The target is an FMN-binding protein from Pseudomonadota, or possibly one domain of it.

Target sequence: MLASTGWSYTADEKLKIESFLAQQFKQQTPKPARLWVNAEIKAGISKILSRPSNQLNYRYWQAQGKTIWLLDELGKERDITTAVVVKNNQIAAIKVIVYRESRGGEVQVPWFTDQFVGVQSGTNWQRNIDSISGATLSVNAMKKQAELALFLNEQLP

Starting minibinder: MSSSSLSSVSVSPNELLEAEQSELPLRVGDDDDDDDDEVVVLDVEQFLDIMENISDFLKDGNYRFMDEEDKEIVKGFKKLYGEIKKEKKKKQ

Here is the predicted structure of the unmutated complex.
Amino acid sequence: MLASTGWSYTADEKLKIESFLAQQFKQQTPKPARLWVNAEIKAGISKILSRPSNQLNYRYWQAQGKTIWLLDELGKERDITTAVVVKNNQIAAIKVIVYRESRGGEVQVPWFTDQFVGVQSGTNWQRNIDSISGATLSVNAMKKQAELALFLNEQLP
Amino acid sequence: MSSSSLSSVSVSPNELLEAEQSELPLRVGDDDDDDDDEVVVLDVEQFLDIMENISDFLKDGNYRFMDEEDKEIVKGFKKLYGEIKKEKKKKQ
């Protein structure tokens, strides 16, 4: 039930989001929640994204000892919609939910996304995540999304 | 998509003043027991910090909503903020 998160998503995209959440929460998807951005959080987000923050809140689902963040970040010309699963202050999984370009989609494959598992805040992303030739912008977007999810998760009470 | 999480901001002006003075949490959002609704619990200081950020975004025009429900929540936040300012003015 993603009634509140998807005004920018198509029906197909919403189904992909719902399917991933159902899989992760074993068909017991919690109600979505919002983390509203204040000035301190905004400064942290802008540093991570290497651009001014433009998002008023971030959507998450929290249950079963984990939190899932739904994040959009520009790859080359289009947003990449990614779900980042955080557990015990580490990335438990990262999944591209929607990829909207003809090139760079290799960021979706397990040999790339598995590299994020176990990564913590403060990681040297250059050293810990091997890049993909010809997909640098998408790889950079994924690294930003991973770092952002860890940061946002630290802001939760 | 339903906007159920944005149906109302239900904090009275007196509750706002008491919460500010006593640092009790404020609830923002729909609190009518609808299972589809998100309840945001903020203290007054946290709320004012969020409002400064929202105000800066609105002034600059460089902002993004997650969905239509966010627009209704921001409307409620603006109303609540105005009520806080009005009540502080009365106490001066």

All structures and outcomes here come from computer prediction rather than measurement, and real binding may differ.

What does N62S do to the starting design? The binder's Asn62 sits in a loop and only grazes the target's Asn54. The modelled interface is essentially unchanged, so the starting design remains the incumbent, the design to beat. The mutant cannot be placed reliably on the target, which leaves the serine's contacts unknown.

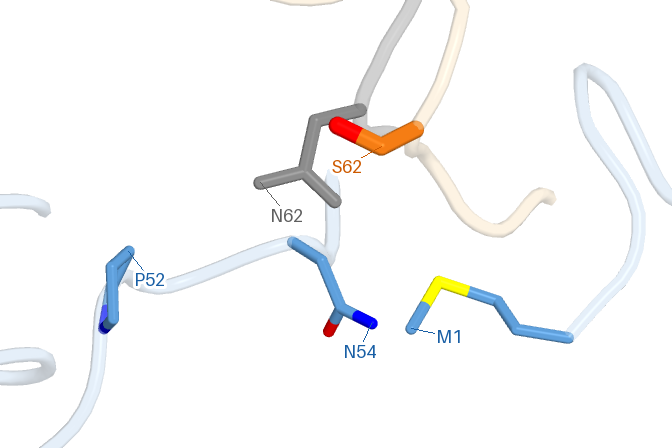
N62S beside the target's Met1, Pro52 and Asn54, with the old side chain in gray, the new one in orange and target residues in blue. In every panel, a dashed line is a polar contact in that particular model; the text counts only contacts that most of the models share.

How do S2P and F77Y fare together? The binder's Ser2 has no lasting contact, while Phe77, on its third helix, rests against the target's Trp36. The predicted effect is negative, and the mutant's position is uncertain. Tyrosine's added hydroxyl may sit poorly against the tryptophan, though the proline could also be responsible.

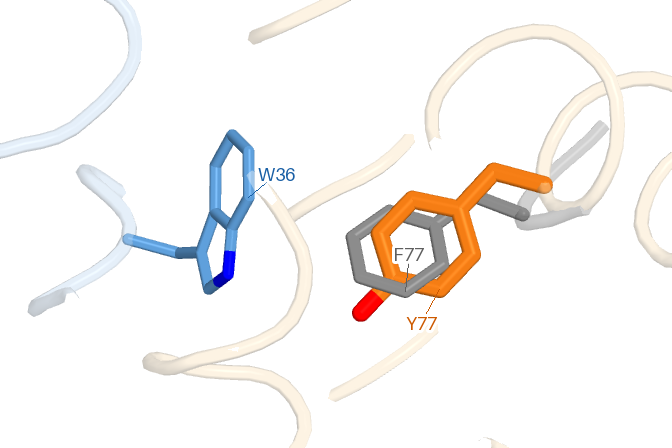
F77Y and the target's Trp36.

What about E38D, N62H and D70T? The binder's Glu38 touches the target's Ala33 and Arg34, forming a salt bridge and a backbone hydrogen bond with the arginine. Asn62 brushes Asn54. Asp70 also pairs with Arg34, leans on Trp36 and hydrogen-bonds to the target's Asn57. The modelled interface deteriorates, with no dependable binding arrangement. Shortening one acidic partner of Arg34 and neutralizing another is a plausible cause.

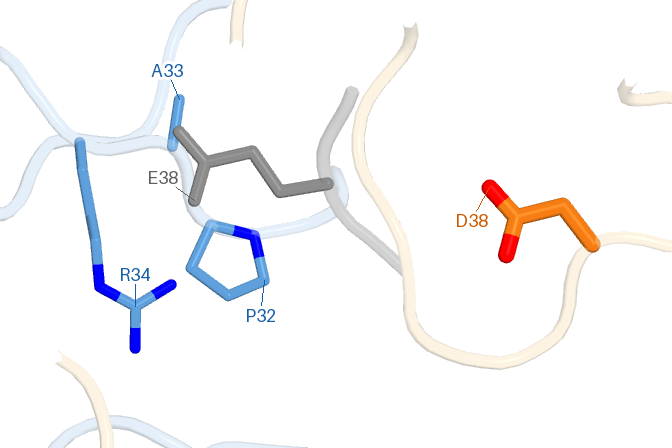
E38D, overlaid on the incumbent's pose, near the target's Pro32, Ala33 and Arg34.

What happens with M1S, F65P and M66Q? The binder's Met1 makes no steady contact. In the loop before helix 3, Phe65 lies against the target's Trp7 and Leu56, and Met66 against its Gln55. The predicted effect is negative, and no clear pose emerges. Proline removes an aromatic ring and constrains the backbone, which could disturb the loop, but the three substitutions cannot be judged separately.

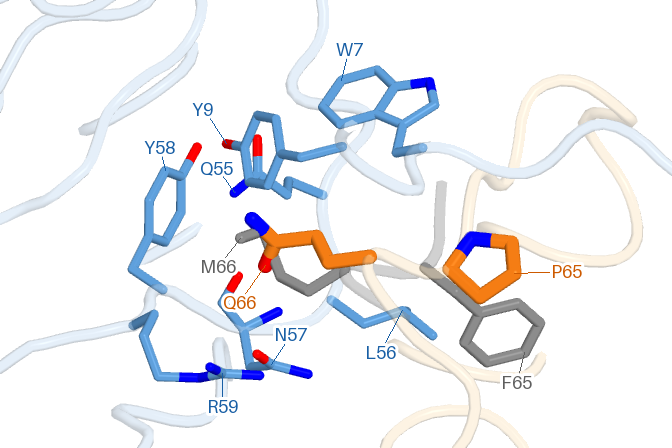
M66Q and F65P among target residues including Trp7, Gln55, Leu56 and Asn57.

Does D34E make a difference? The binder's Asp34, in an acidic loop, has a backbone hydrogen bond to the target's Lys31. The modelled interface holds about level, and the incumbent stays. Glu34 finds no regular partner, suggesting that the original bond contributes little.

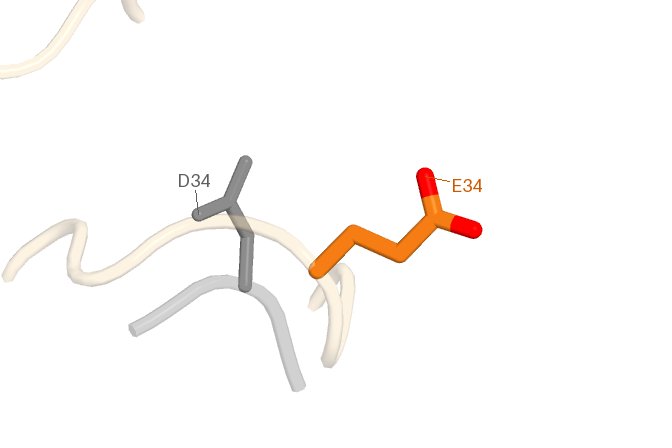
D34E, with the old binder overlaid on the new pose and no target residue near enough to draw.

What comes of E68Y with F77K? Both lie on the binder's third helix, where Glu68 has no steady contact and Phe77 meets the target's Trp36. The modelled interface deteriorates, and the mutant's placement is unresolved. A charged lysine may be a poor substitute for a ring beside tryptophan, although Tyr68 may share the blame.

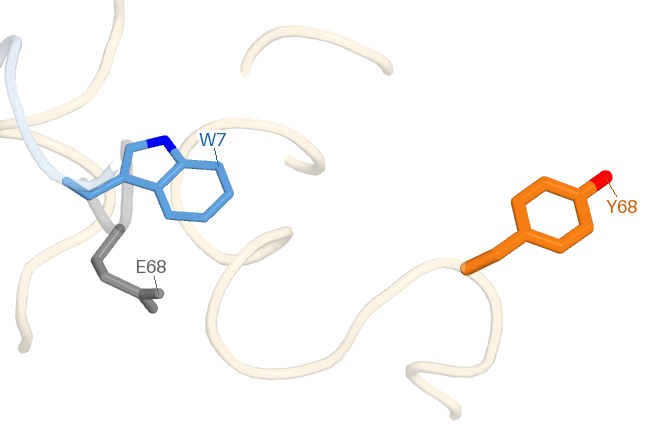
E68Y, overlaid on the incumbent's pose, near the target's Trp7.

How does the same helix respond to D70E and K71Y? The binder's Asp70 contacts the target's Arg34, Trp36 and Asn57, while Lys71 has no consistent partner. The modelled interface improves greatly, and this mutant becomes the incumbent.

Of the aspartate's contacts, Glu70 keeps only the hydrogen bond to Asn57, while Tyr71 settles against the target's Trp7. Elsewhere, the binder's Glu38 loses its packing against Ala33, and Ile73 its packing against Arg34. New aromatic contact and the glutamate's longer reach may outweigh these losses, but neither substitution is tested alone.

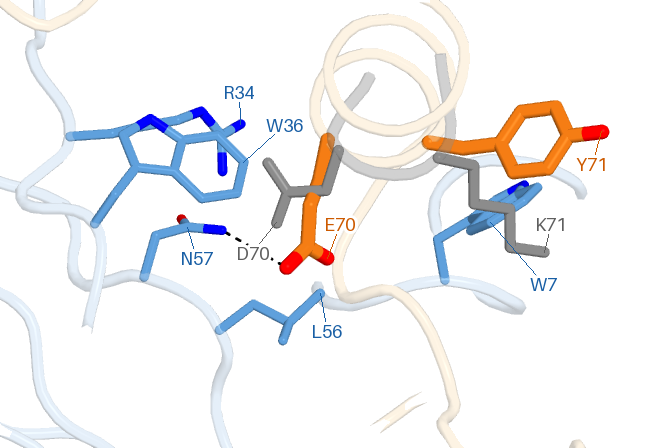
D70E and K71Y with the target's Trp7, Arg34, Trp36, Leu56 and Asn57.

What if Y63F is paired with F77L? In the incumbent, Tyr63 nestles against the target's Gln55 and Leu56 and hydrogen-bonds to the Leu56 backbone, while Phe77 touches Trp36. The predicted effect is strongly negative, with no trustworthy pose. Phenylalanine lacks the hydroxyl that probably makes that bond, and branched leucine may fit Trp36 less well than a flat ring. Either could be costly.

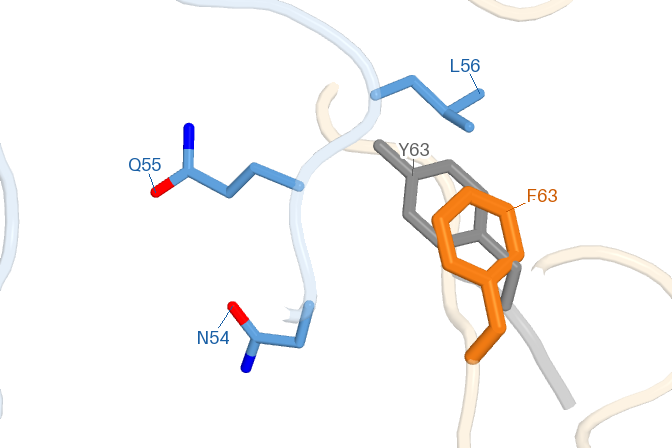
Y63F beside the target's Asn54, Gln55 and Leu56.

Does L58I matter? Leu58, on the binder's second helix, makes no sustained contact with the target. The modelled interface deteriorates. Ile58 makes none either, so contacts do not explain the result. Branching closer to the backbone might unsettle the binder's own helix.

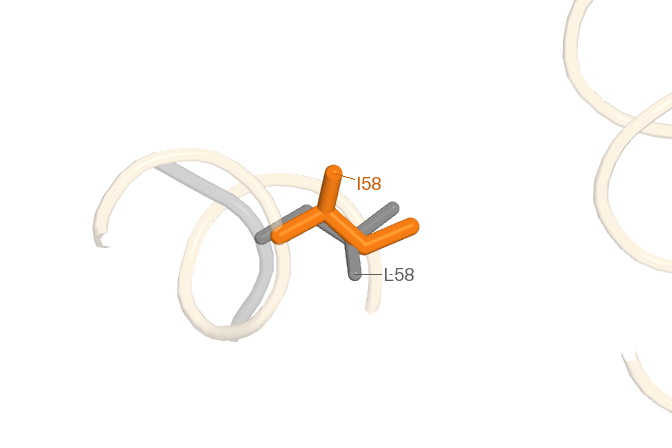
L58I, with no target residue close enough to show.

What follows from N62K, M66Q and K78L? In the incumbent, Asn62 and Lys78 have no steady partners, and Met66 shares a backbone-to-backbone hydrogen bond with the target's Ser8. The predicted effect is positive, and all three substitutions are carried forward.

The binder shifts, and Gln66 hydrogen-bonds to the target's Asn57, including its backbone. Lys62 and Leu78 still lack stable contacts. Glutamine's amide can both donate and accept hydrogen bonds, making it a likely contributor, though it is not isolated here. Its earlier appearance in the unfavorable mutant with F65P suggests that context matters.

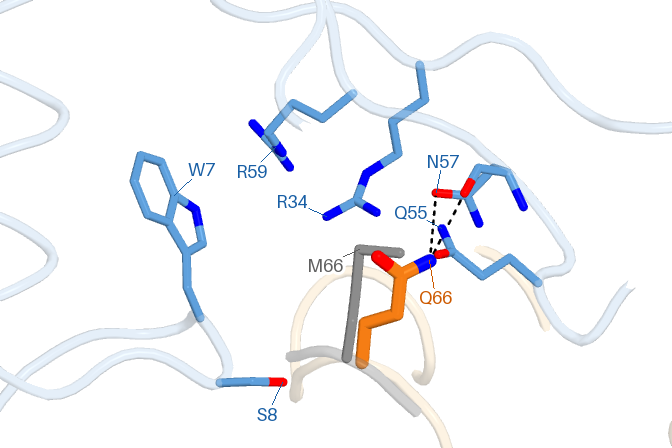
M66Q with target residues including Ser8, Arg34, Gln55 and Asn57.

Where do D67P and F77L lead? The binder's Asp67, just ahead of helix 3, touches the target's Trp7 and forms a salt bridge with Arg34. Phe77 still lies on Trp36. The modelled interface deteriorates sharply, and the mutant cannot be positioned with confidence. Proline cannot make the salt bridge, which may explain some of the decline. F77L is also common to both steep drops so far, making it suspect too.

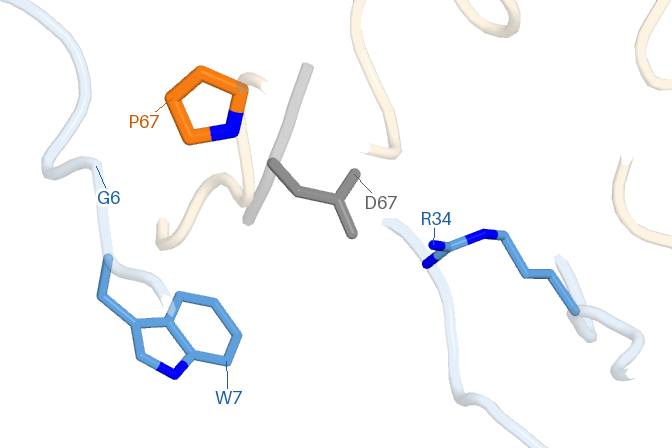
D67P near the target's Gly6, Trp7 and Arg34.

What does the charge reversal D56R bring? Asp56, on the binder's second helix, lies just within reach of the target's Lys42. The predicted effect is negative. Arg56 puts a positive charge close to that lysine, and the binder moves, losing Gln66's hydrogen bond to Asn57 and Asp67's contact with Trp7. Repulsion on one helix probably disturbs contacts farther along the interface.

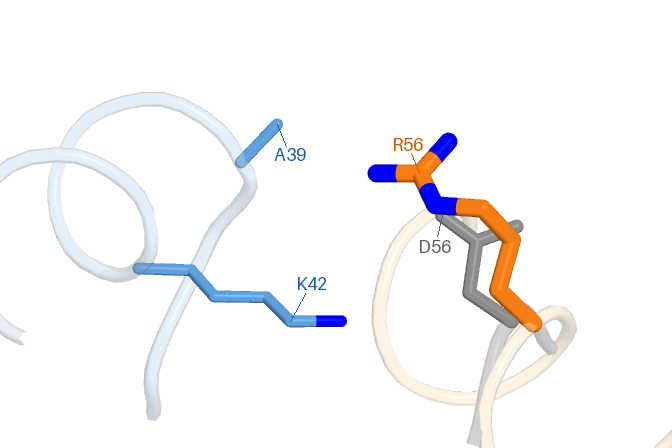
D56R beside the target's Ala39 and Lys42.

And F57M, one position along? The binder's Phe57 presses against the target's Lys42 and the loop from Ser53 to Leu56. The modelled interface improves, giving a new incumbent.

Met57 retains all these partners except Ser53. The pose adjusts, and the binder's Asp56 gains a salt bridge with Lys42. This lone substitution suggests that a flexible, nonpolar side chain fits here better than a rigid ring, perhaps by letting the neighboring charges meet.

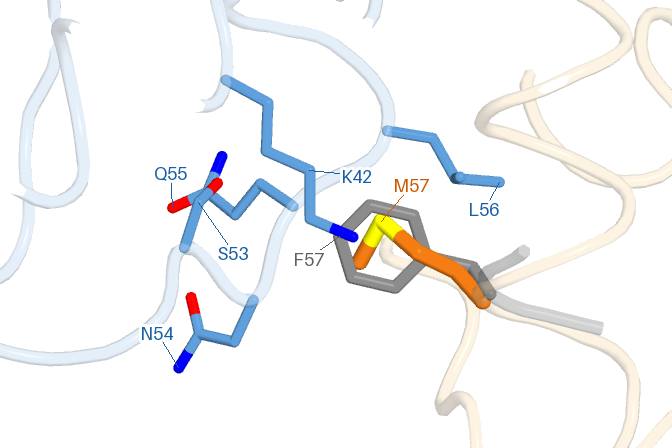
F57M with the target's Lys42, Ser53, Asn54, Gln55 and Leu56.

How do V40I and N53S play out? The binder's Val40 has no steady contact. Its Asn53, on helix 2, packs against the target's Val37 and Asn38 and hydrogen-bonds to Lys42 and the Val37 backbone. The predicted effect is negative.

Ile40 remains unengaged. Ser53 bonds to the backbones of Val37 and Ala39 and still touches Asn38, but loses the Lys42 bond and the packing on Val37. Elsewhere, the binder's Arg64 and Phe65 gain contacts with Trp7, and Gln66 with Arg34. These evidently do not compensate, perhaps because serine is too short to fill asparagine's place, though V40I cannot be ruled out.

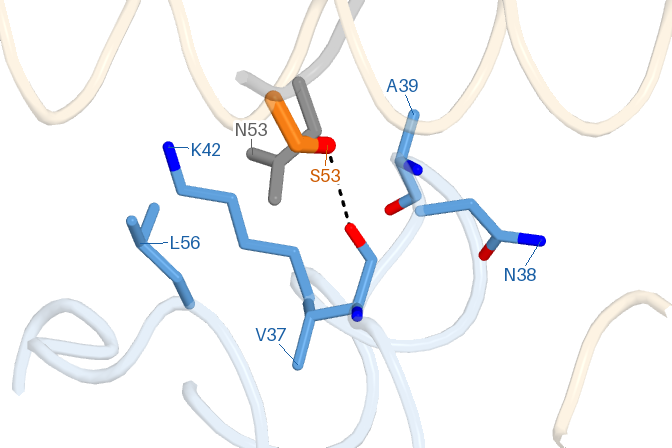
N53S among the target's Val37, Asn38, Ala39, Lys42 and Leu56.

What is the effect of F77M with E83K? The binder's Phe77 sits against the target's Trp36, while Glu83, farther along helix 3, has no regular partner. The predicted effect is neutral, and the incumbent stands. Met77 keeps the tryptophan contact, and Lys83 adds none. Methionine's flexible chain may mold to the ring in a way that leucine cannot.

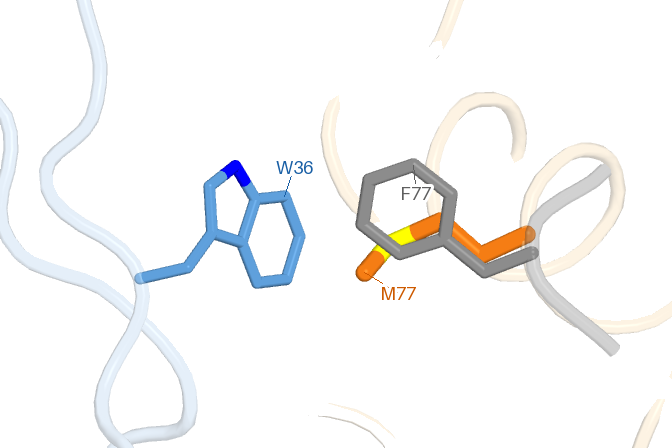
F77M against the target's Trp36.

What if F77M comes with Q46N and D60Q instead? The binder's Gln46 and Asp60 lack steady contacts, and Phe77 rests on Trp36. The modelled interface stays about the same, so these substitutions are not kept.

Met77 again meets Trp36, Gln60 has no partner, and Asn46 hydrogen-bonds to the target's Asn38. As the pose shifts, the binder's Asp49 engages Ala39 and Ile50 touches Asn38. Meanwhile, Asn53 loses its packing on Val37 and Asn38, and the salt bridge from Asp56 to Lys42 breaks. The gains and losses appear to cancel.

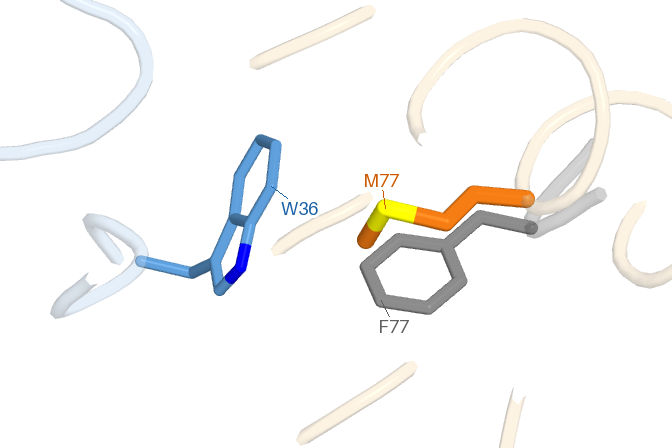
F77M and the target's Trp36 in the mutant that also carries Q46N and D60Q.

The best design overall carries F57M, N62K, M66Q, D70E, K71Y and K78L. Its modelled interface is confidently placed and much improved over the start.

Final sequence: MSSSSLSSVSVSPNELLEAEQSELPLRVGDDDDDDDDEVVVLDVEQFLDIMENISDMLKDGKYRFQDEEEYEIVKGFLKLYGEIKKEKKKKQ

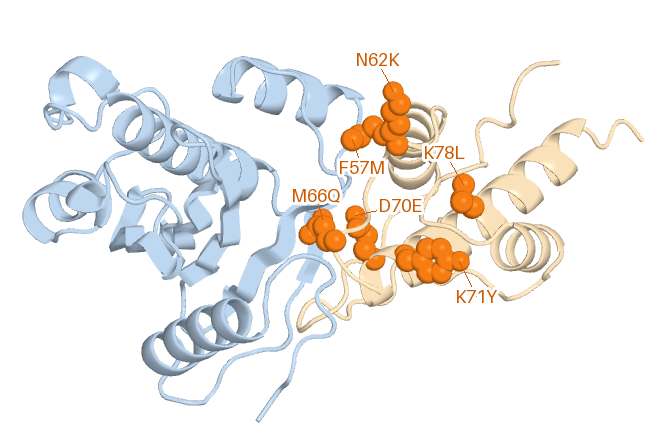
The final complex, with the target in pale blue, the binder in pale orange and side chains that differ from the start as orange spheres.

The predictions favor nonpolar cover for the target's Trp36, supplied by the binder's Ile50, Ile54, Ile73, Val74 and Phe77. Phenylalanine or methionine appears suitable at position 77. Mutants with tyrosine, lysine or leucine there all fare worse, though each carries another substitution.

Around the target's Lys42 and its loop from Asn54 to Leu56, the predictions favor flexible Met57 beside acidic Asp56. They also support keeping Asn53 and Tyr63, which hydrogen-bond to the backbones of the target's Val37 and Leu56, respectively. The target's Asn57 appears to suit long polar side chains, here Gln66 and Glu70. Its Arg34 pairs with the binder's Asp67 and Glu69, with Asp67 also reaching Arg59. Tyr71 arrives with the largest gain, but in the final model it is Glu68 that packs against the target's Trp7.

The clearest things to avoid, according to the predictions, are a positive charge at binder position 56 and isoleucine at 58. More tentatively, they argue against proline at 65 or 67 and against trimming the polar side chains at 53 and 63.